# Nanobody mutants against an AlpA family phage regulatory protein

The target was an AlpA family phage regulatory protein from Gammaproteobacteria.

Target sequence: MPLSEALISISEMTKLVNRNRQTLWSWWNTGKFPSPILQNGKTLGWRESDYIEWLRRNQAQVSVERQVRKAC

Starting nanobody (numbered sequentially, like the target): QVQLQESGGGLVQAGGSLRLSCAASGYALSEYANGWYRQAPGKEREFVAAILTDGDTNYADSVKGRFTISRDNAKNTVYLQMNSLKPEDTAVYYCAAVDSDDYWTYYWGQGTQVTVSS

This is the structural model for those sequences.
Amino acid sequence: MPLSEALISISEMTKLVNRNRQTLWSWWNTGKFPSPILQNGKTLGWRESDYIEWLRRNQAQVSVERQVRKAC
Amino acid sequence: QVQLQESGGGLVQAGGSLRLSCAASGYALSEYANGWYRQAPGKEREFVAAILTDGDTNYADSVKGRFTISRDNAKNTVYLQMNSLKPEDTAVYYCAAVDSDDYWTYYWGQGTQVTVSS
């Protein structure tokens, strides 16, 4: 992964998915959320593309469907 | 200083049970998520089970229904009850404490060997 690519931090991700850090941690440990990028044992964050793919595949799809319905 | 010490590993026949203990010092269990990880030779360390500060538990699919994580806050000790053991459960088991800061900083024990013979 190129060093110039910005990552979604844990703090940013908790806001995006509206869950606290422990819940997010348990989600990725149990396979319910994409694995973050690690460097030297530190969790740096997620690629935006991994988050968008997760959003399309999982329960966050309900929020997207609501937004599409309102636009109609 | 956060310190973790595992115990309870050993050799057991398939179908058997073991109980691992992790004595924690330098923090209270209510401050960190606690978990068990394992590493078989030539493989990456993998998640096994966790207990969150609120008491919620989570398990890897490969151990659900067979392993149970629990804790005793008064003794500052985390346990992993392992039942119906299989040879594929053979690994070094590590206790972990995870700070839920912006990096999910891990603190690890030294590990305890679990060997399941067929």
């Amino acid at each position: 992964m190129p060093l110039s690519e910005a990552l979604i931090s844990i703090s940013e991700m908790t806001k995006l998915v509206n869950r606290n850090r422990q819940t997010l941690w348990s989600w990725w440990n149990t396979g319910k959320f994409p694995s973050p990028i690690l460097q030297n044992g530190k969790t740096l964050g997620w690629r935006e593309s991994d988050y968008i793919e997760w959003l399309r595949r999982n329960q966050a799809q309900v929020s997207v469907e609501r937004q599409v319905r309102k636009a109609c | 200083q956060v310190q973790l010490q595992e115990s309870g590993g050993g050799l057991v026949q398939a179908g058997g049970s073991l109980r691992l203990s992790c004595a924690a010092s330098g923090y209270a269990l209510s401050e960190y998520a606690n978990g068990w990880y394992r590493q078989a030779p030539g493989k990456e360390r993998e998640f096994v089970a966790a207990i969150l500060t609120d008491g919620d538990t989570n398990y890897a699919d490969s151990v659900k229904g067979r392993f149970t994580i629990s804790r005793d806050n008064a003794k500052n000790t985390v346990y992993l009850q392992m039942n119906s053991l299989k040879p594929e459960d053979t690994a070094v088991y590590y206790c972990a404490a995870v700070d839920s800061d912006d990096y999910w900083t891990y603190y690890w024990g030294q590990g305890t060997q679990v060997t399941v013979s067929s």

All structures and binding effects described here were predicted, and none was measured.

## Mutant 1

The CDR3 mutation p.Trp104Tyr was predicted to bind more tightly than the starting design and became the incumbent. Trp104 had rested against target Ile10, Leu24, Trp25, Trp28, Thr43 and Trp46. The tyrosine instead lay along target Lys42 and Thr43, pairing with the Thr43 backbone, while binder Tyr103 moved onto target Arg21 and Gln22. Binder Asp102 traded its salt bridge to Arg21 for a backbone hydrogen bond. The gain may have reflected this loop rearrangement more than a preference for tyrosine.

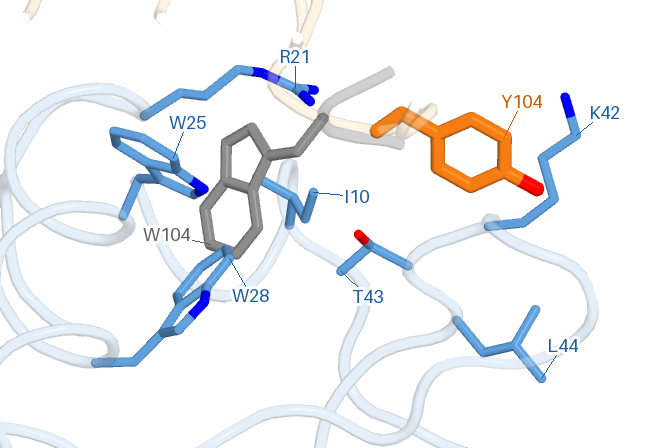
Binder p.Trp104Tyr near target Trp25, Trp28, Lys42 and Thr43, with the old side chain gray, the new one orange and target residues blue. Throughout, dashed lines are the polar contacts of just the one model drawn; only those that persist from model to model count as bonds in the text.

## Mutant 2

With p.Tyr103His and p.Tyr106Leu in CDR3, predicted affinity fell sharply, and no reliable complex was modelled. Tyr103 had contacted target Arg21, Gln22 and Trp25. Tyr106 had touched target Leu38 and hydrogen-bonded to Trp25 and the Gly41 backbone. Replacing both rings may have left the loop poorly supported, but their effects could not be separated.

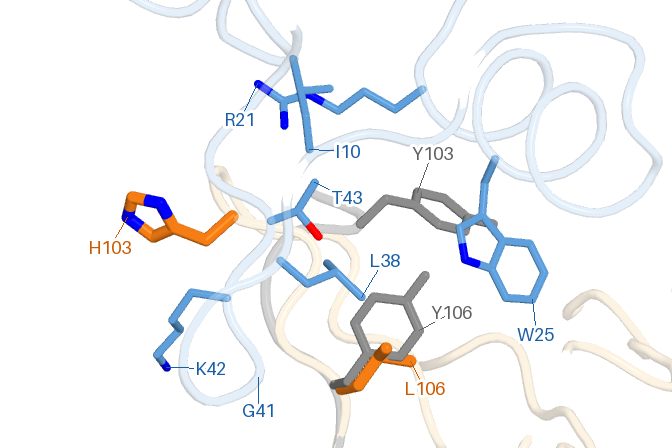
Binder p.Tyr103His and p.Tyr106Leu laid onto the incumbent's pose, near target Arg21, Trp25, Leu38 and Gly41.

## Mutant 3

Combining p.Glu31Asp and p.Ala33Asn in CDR1 with p.Ser100Asp and p.Tyr104Trp in CDR3 was computed to be favorable, and all four were carried forward. Asn33 kept alanine's contact with target Trp25 and added a hydrogen bond to Gln22. Asp100 formed a salt bridge with target Arg21, where serine had made no steady contact. The restored Trp104 returned to the hydrophobic patch around target Leu24, Trp25 and Trp28, and binder Tyr103 again paired with target Thr43. Residue 31 made no lasting contact in either form. Charge pairing and aromatic burial plausibly helped, though no mutation was isolated.

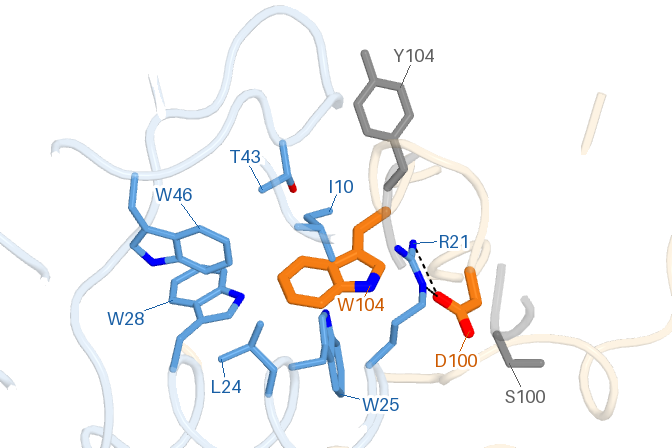
Binder p.Tyr104Trp and p.Ser100Asp with target Ile10, Arg21, Leu24, Trp25, Trp28 and Trp46.

## Mutant 4

The CDR3 pair p.Asp102Tyr and p.Tyr103Arg ranked far lower than the incumbent and yielded no credible pose. Asp102 had only grazed target Ile10 and Arg21, whereas Tyr103 had leaned on target Lys42 and paired with the Thr43 backbone. Removing an acid and adding a base near target Arg21 and Lys42 may have been electrostatically costly.

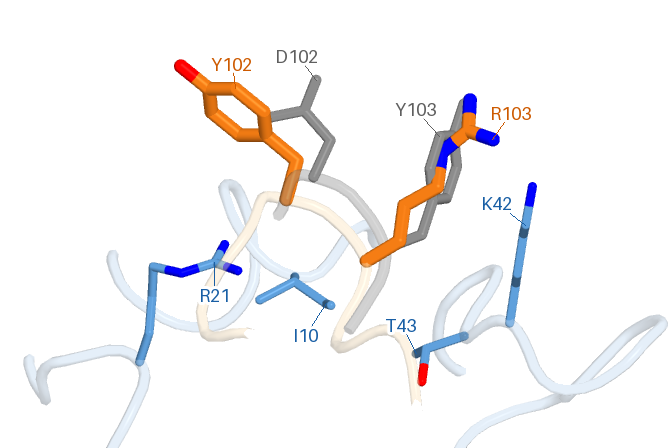
Binder p.Tyr103Arg and p.Asp102Tyr near target Ile10, Arg21, Lys42 and Thr43.

## Mutant 5

The mutant carrying p.Tyr103Trp and p.Trp104Ser was expected to be a much weaker binder, and its placement was uncertain. Serine could hardly cover the hydrophobic target surface that Trp104 had occupied. A tryptophan one position earlier, where tyrosine had run beside target Lys42 and Thr43, apparently did not compensate.

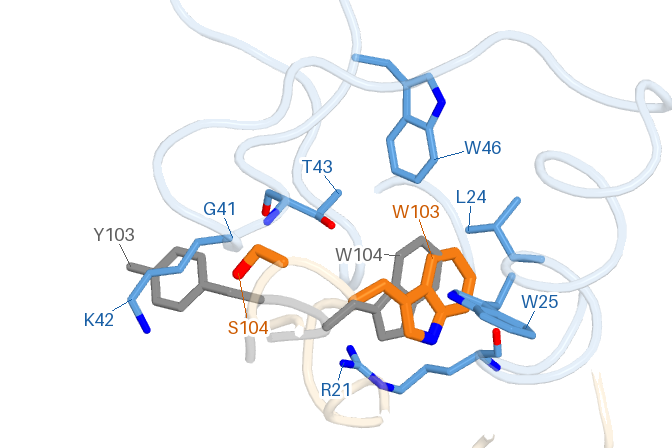
Binder p.Tyr103Trp and p.Trp104Ser superimposed on the incumbent's pose, beside target Leu24, Trp25, Lys42, Thr43 and Trp46.

## Mutant 6

Introducing p.Thr53Asn and p.Asn58Arg in CDR2 with p.Asp102Ser and p.Thr105Trp in CDR3 was computed to be strongly unfavorable, leaving no dependable model. Binder Thr53, Asn58 and Thr105 had hydrogen-bonded to target Gln22, Ser26 and Lys42, respectively, while Asp102 had been marginal. Larger side chains may have disrupted these close polar contacts.

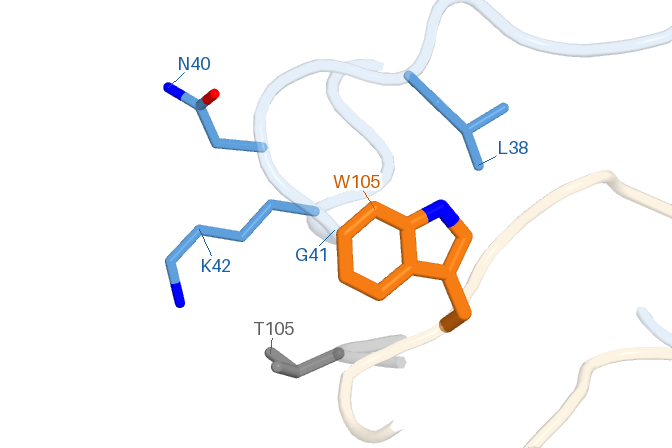
Binder p.Thr105Trp laid onto the incumbent's pose, near target Leu38, Asn40, Gly41 and Lys42.

## Mutant 7

Predicted affinity dropped steeply with p.Asn33Ser in CDR1 and p.Leu52Met in CDR2, and the complex could not be modelled with confidence. Both original residues had lain against target Trp25, with Asn33 also hydrogen-bonding to Gln22. A shorter residue beside a more flexible one may have loosened the fit around that indole.

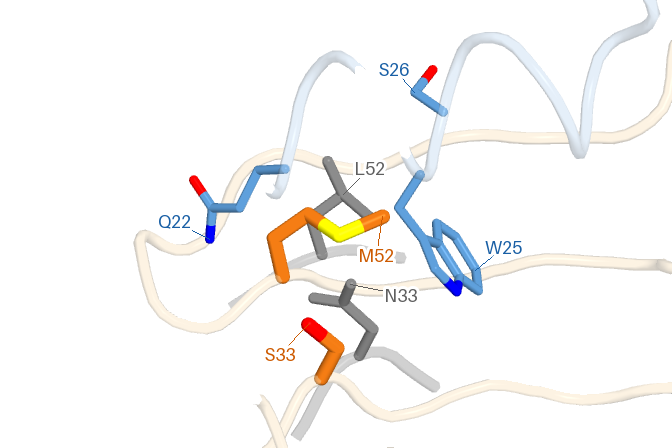
Binder p.Leu52Met and p.Asn33Ser near target Gln22, Trp25 and Ser26.

## Mutant 8

The single CDR2 mutation p.Thr53Val was predicted to bind more weakly. Threonine had hydrogen-bonded to target Gln22, which valine only brushed. Because valine is similar in shape but lacks the hydroxyl, the lost hydrogen bond was the likely cause.

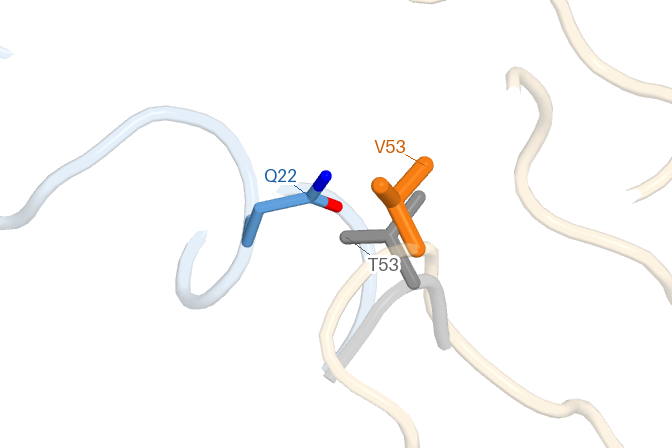
Binder p.Thr53Val beside target Gln22.

## Mutant 9

Together, p.Asn33Phe and p.Asp102Tyr ranked higher, giving a new incumbent. Phe33 gave up asparagine's hydrogen bond and packed against target Gln22 and Trp25. Binder Leu52 regained contact with Gln22, while binder Val98 drew away from Trp25. Tyr102 only skimmed target Ser9, Ile10 and Arg21. Aromatic packing at position 33 was the more evident explanation, although it was not tested alone. The result also suggested that Tyr102 was not the sole problem in mutant 4.

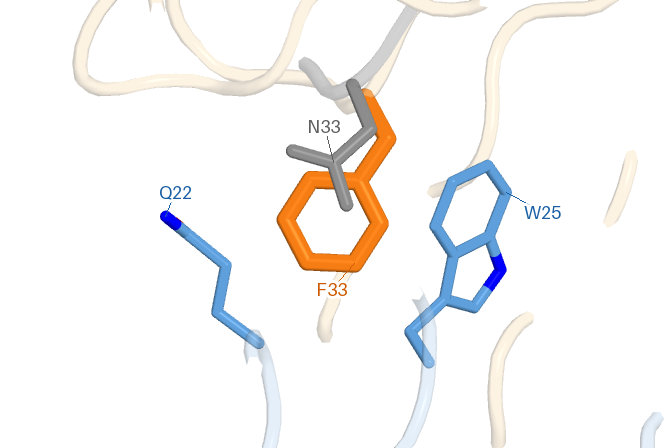
Binder p.Asn33Phe with target Gln22 and Trp25.

## Mutant 10

The combination of p.Leu52Asp and p.Trp104Tyr was predicted to bind far more weakly, with no trustworthy pose. Leu52 had covered target Gln22 and Trp25, where a carboxylate would probably be costly to bury, and Trp104 had filled the hydrophobic patch. Since Tyr104 had been favorable in mutant 1, either Asp52 or the changed surroundings could have accounted for the difference.

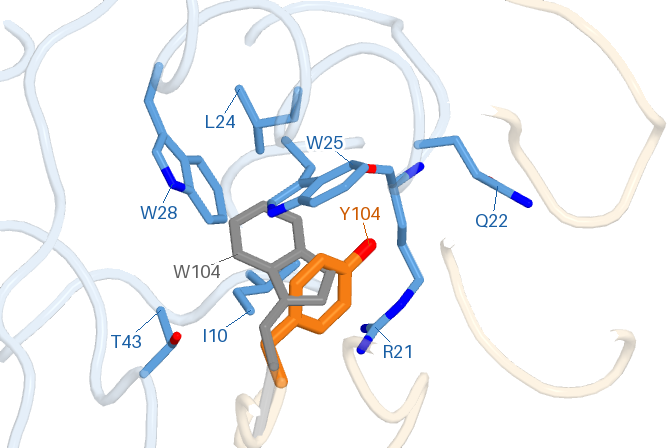
Binder p.Trp104Tyr near target Ile10, Arg21, Leu24, Trp25 and Trp28.

## Mutant 11

A mutant with p.Ala50Leu, p.Asp54Gly and p.Tyr59Lys in CDR2 and p.Tyr103Lys in CDR3 was expected to be a weaker binder. Leu50 kept contact with target Trp25 and reached Ser26. Gly54 lost aspartate's hydrogen bond to target Gln22, and Lys59 lost a faint contact with target Thr30. Lys103 still lay against target Lys42 and paired with the Thr43 backbone, while binder Trp104 lost its hydrogen bond to Thr43. Repulsion between Lys103 and Lys42 was possible, but the contacts gave no clear cause.

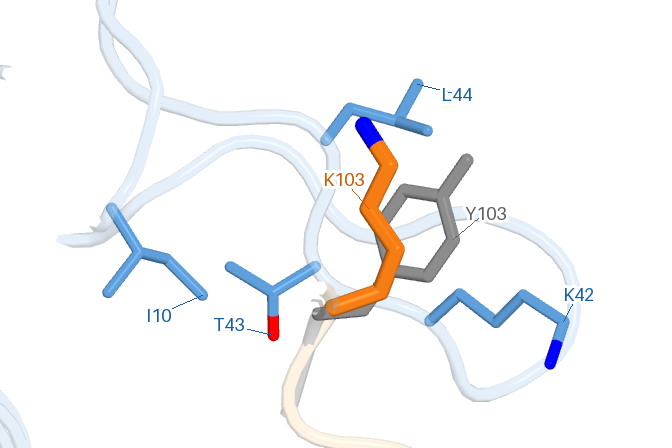
Binder p.Tyr103Lys near target Lys42, Thr43 and Leu44.

## Mutant 12

With p.Asp54Leu in CDR2 and p.Tyr106Ser in CDR3, predicted affinity rose, and this mutant became the incumbent. Leu54 made no steady contact, forfeiting the hydrogen bond to target Gln22. Ser106 retained backbone pairing with target Gly41 but lost tyrosine's packing on Leu38 and Gly41 and its hydrogen bond to Trp25. These losses did not explain the improvement, though they suggested that both original side chains were dispensable.

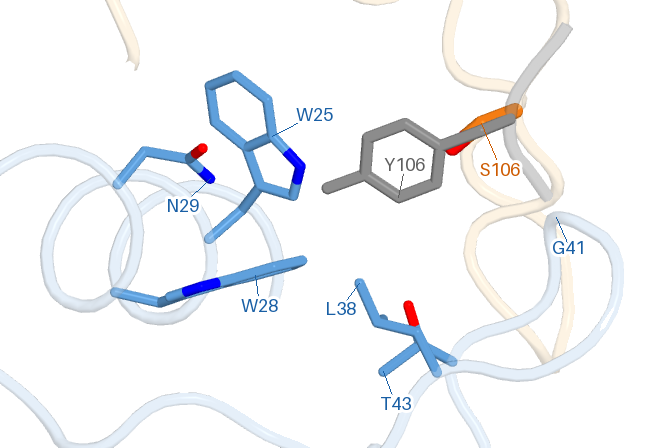
Binder p.Tyr106Ser near target Trp25, Leu38 and Gly41.

## Mutant 13

The CDR3 mutations p.Tyr103Phe and p.Thr105Pro were computed to be highly unfavorable, and no convincing complex emerged. Tyr103 had rested on target Lys42 and Leu44 and paired with Thr43, while Thr105 had hydrogen-bonded to Lys42. Phenylalanine removes only a hydroxyl, whereas proline also restricts the backbone and lacks an amide hydrogen. Proline was therefore the likelier, though unproven, cause.

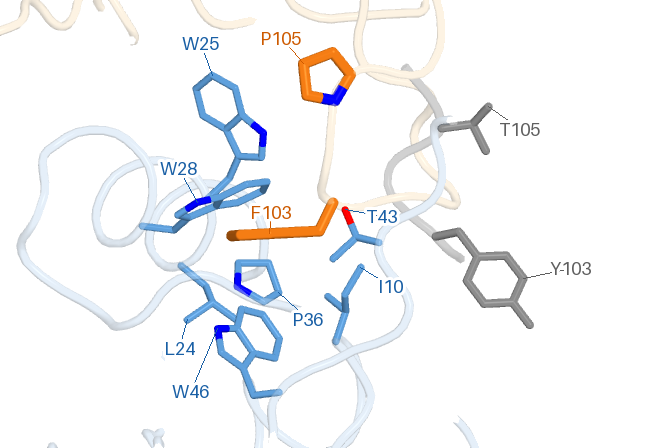
Binder p.Tyr103Phe and p.Thr105Pro overlaid on the incumbent's pose, near target Trp25, Trp28, Thr43 and Trp46.

## Mutant 14

The set p.Phe33Ile, p.Asn58Tyr, p.Asp100Ala and p.Asp101Gly, spanning all three CDRs, ranked far lower and could not be placed reliably. It removed the ring against target Trp25, the amide bonded to target Ser26 and the salt bridge to target Arg21. Glycine may also have loosened the backbone at position 101, which had bonded to Arg21. Any of these changes could have contributed.

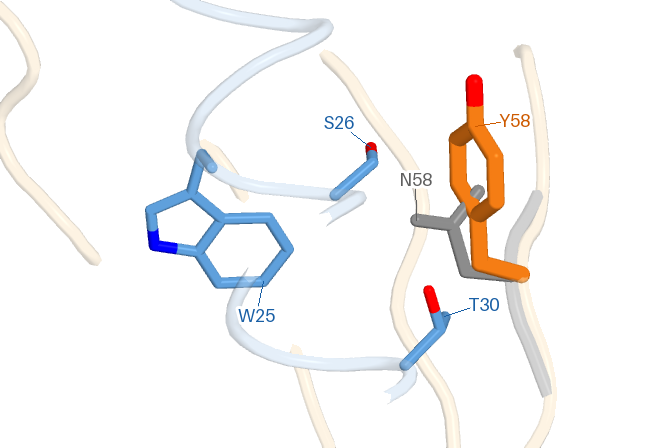
Binder p.Asn58Tyr laid onto the incumbent's pose, near target Trp25, Ser26 and Thr30.

## Mutant 15

The CDR3 pair p.Asp100His and p.Asp101Trp was expected to be a far weaker binder, again without a dependable pose. Both aspartates had engaged target Arg21, Asp100 by a salt bridge and Asp101 through a backbone hydrogen bond. Replacing them with bulky rings probably deprived the arginine of a complementary acidic surface.

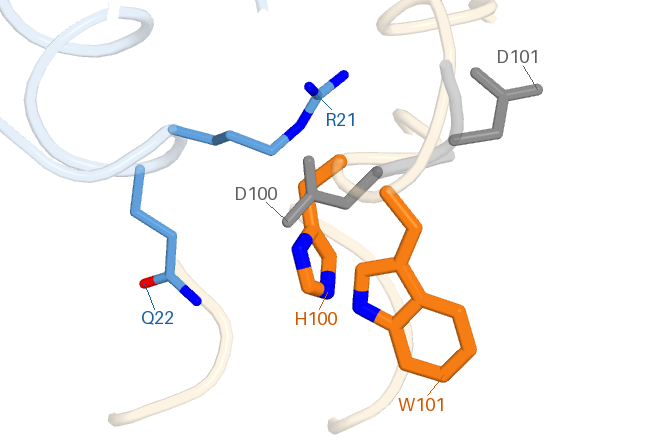
Binder p.Asp100His and p.Asp101Trp near target Arg21 and Gln22.

## Mutant 16

Predicted affinity fell with p.Val98Ile and p.Asp101Ser in CDR3. Ile98 pressed against target Trp25, which valine had only grazed, and Ser101 kept the backbone hydrogen bond to target Arg21. Backbone pairing with target Thr43 shifted from binder Tyr103 to Trp104. The lost negative charge or the added bulk may have been responsible, but the contacts did not settle which.

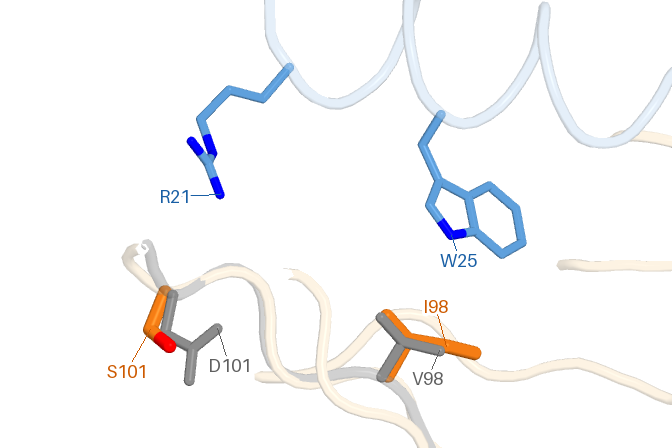
Binder p.Asp101Ser and p.Val98Ile with target Arg21 and Trp25.

## Final design and predicted preferences of the target

Mutant 12 was the best design overall, ranking far higher than the start with a confidently modelled interface. It carried p.Glu31Asp, p.Ala33Phe, p.Asp54Leu, p.Ser100Asp, p.Asp102Tyr and p.Tyr106Ser.

Final sequence: QVQLQESGGGLVQAGGSLRLSCAASGYALSDYFNGWYRQAPGKEREFVAAILTLGDTNYADSVKGRFTISRDNAKNTVYLQMNSLKPEDTAVYYCAAVDDDYYWTSYWGQGTQVTVSS

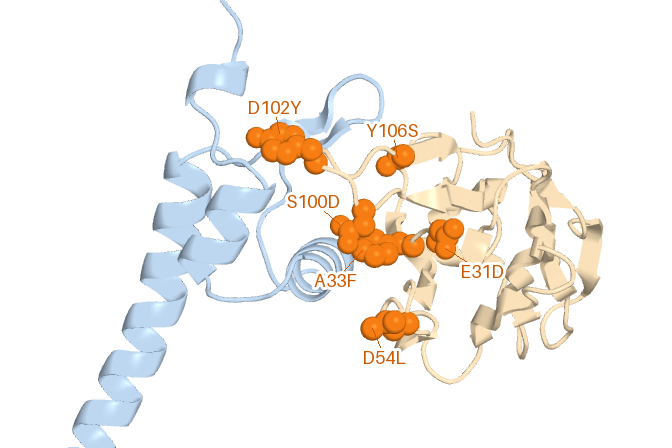
The final complex, with the target pale blue, the binder pale orange and side chains that differ from the start as orange spheres.

The predictions favored nonpolar packing around target Trp25, supplied by binder Phe33, Ala50, Leu52 and Trp104. Trp104 also covered target Ile10, Leu24, Trp28 and Trp46, although tyrosine was preferred there in the starting background. Acidic residues at binder positions 100 and 101 suited target Arg21. Binder Tyr103 and Ser106 paired with the backbone of target Thr43 and Gly41, and position 106 needed no ring.

Small polar residues were favored at the edges: binder Thr53 for target Gln22, Asn58 for Ser26 and Thr105 for Lys42. In the framework, binder Tyr37 and Phe47 met target Asn29.

The predictions argued against losing the Thr53 hydroxyl. Less firmly, because these changes came only in combination, they disfavored a charge at binder position 52, serine at 104, proline or tryptophan at 105, a basic residue at 103, and removal of the acids facing target Arg21.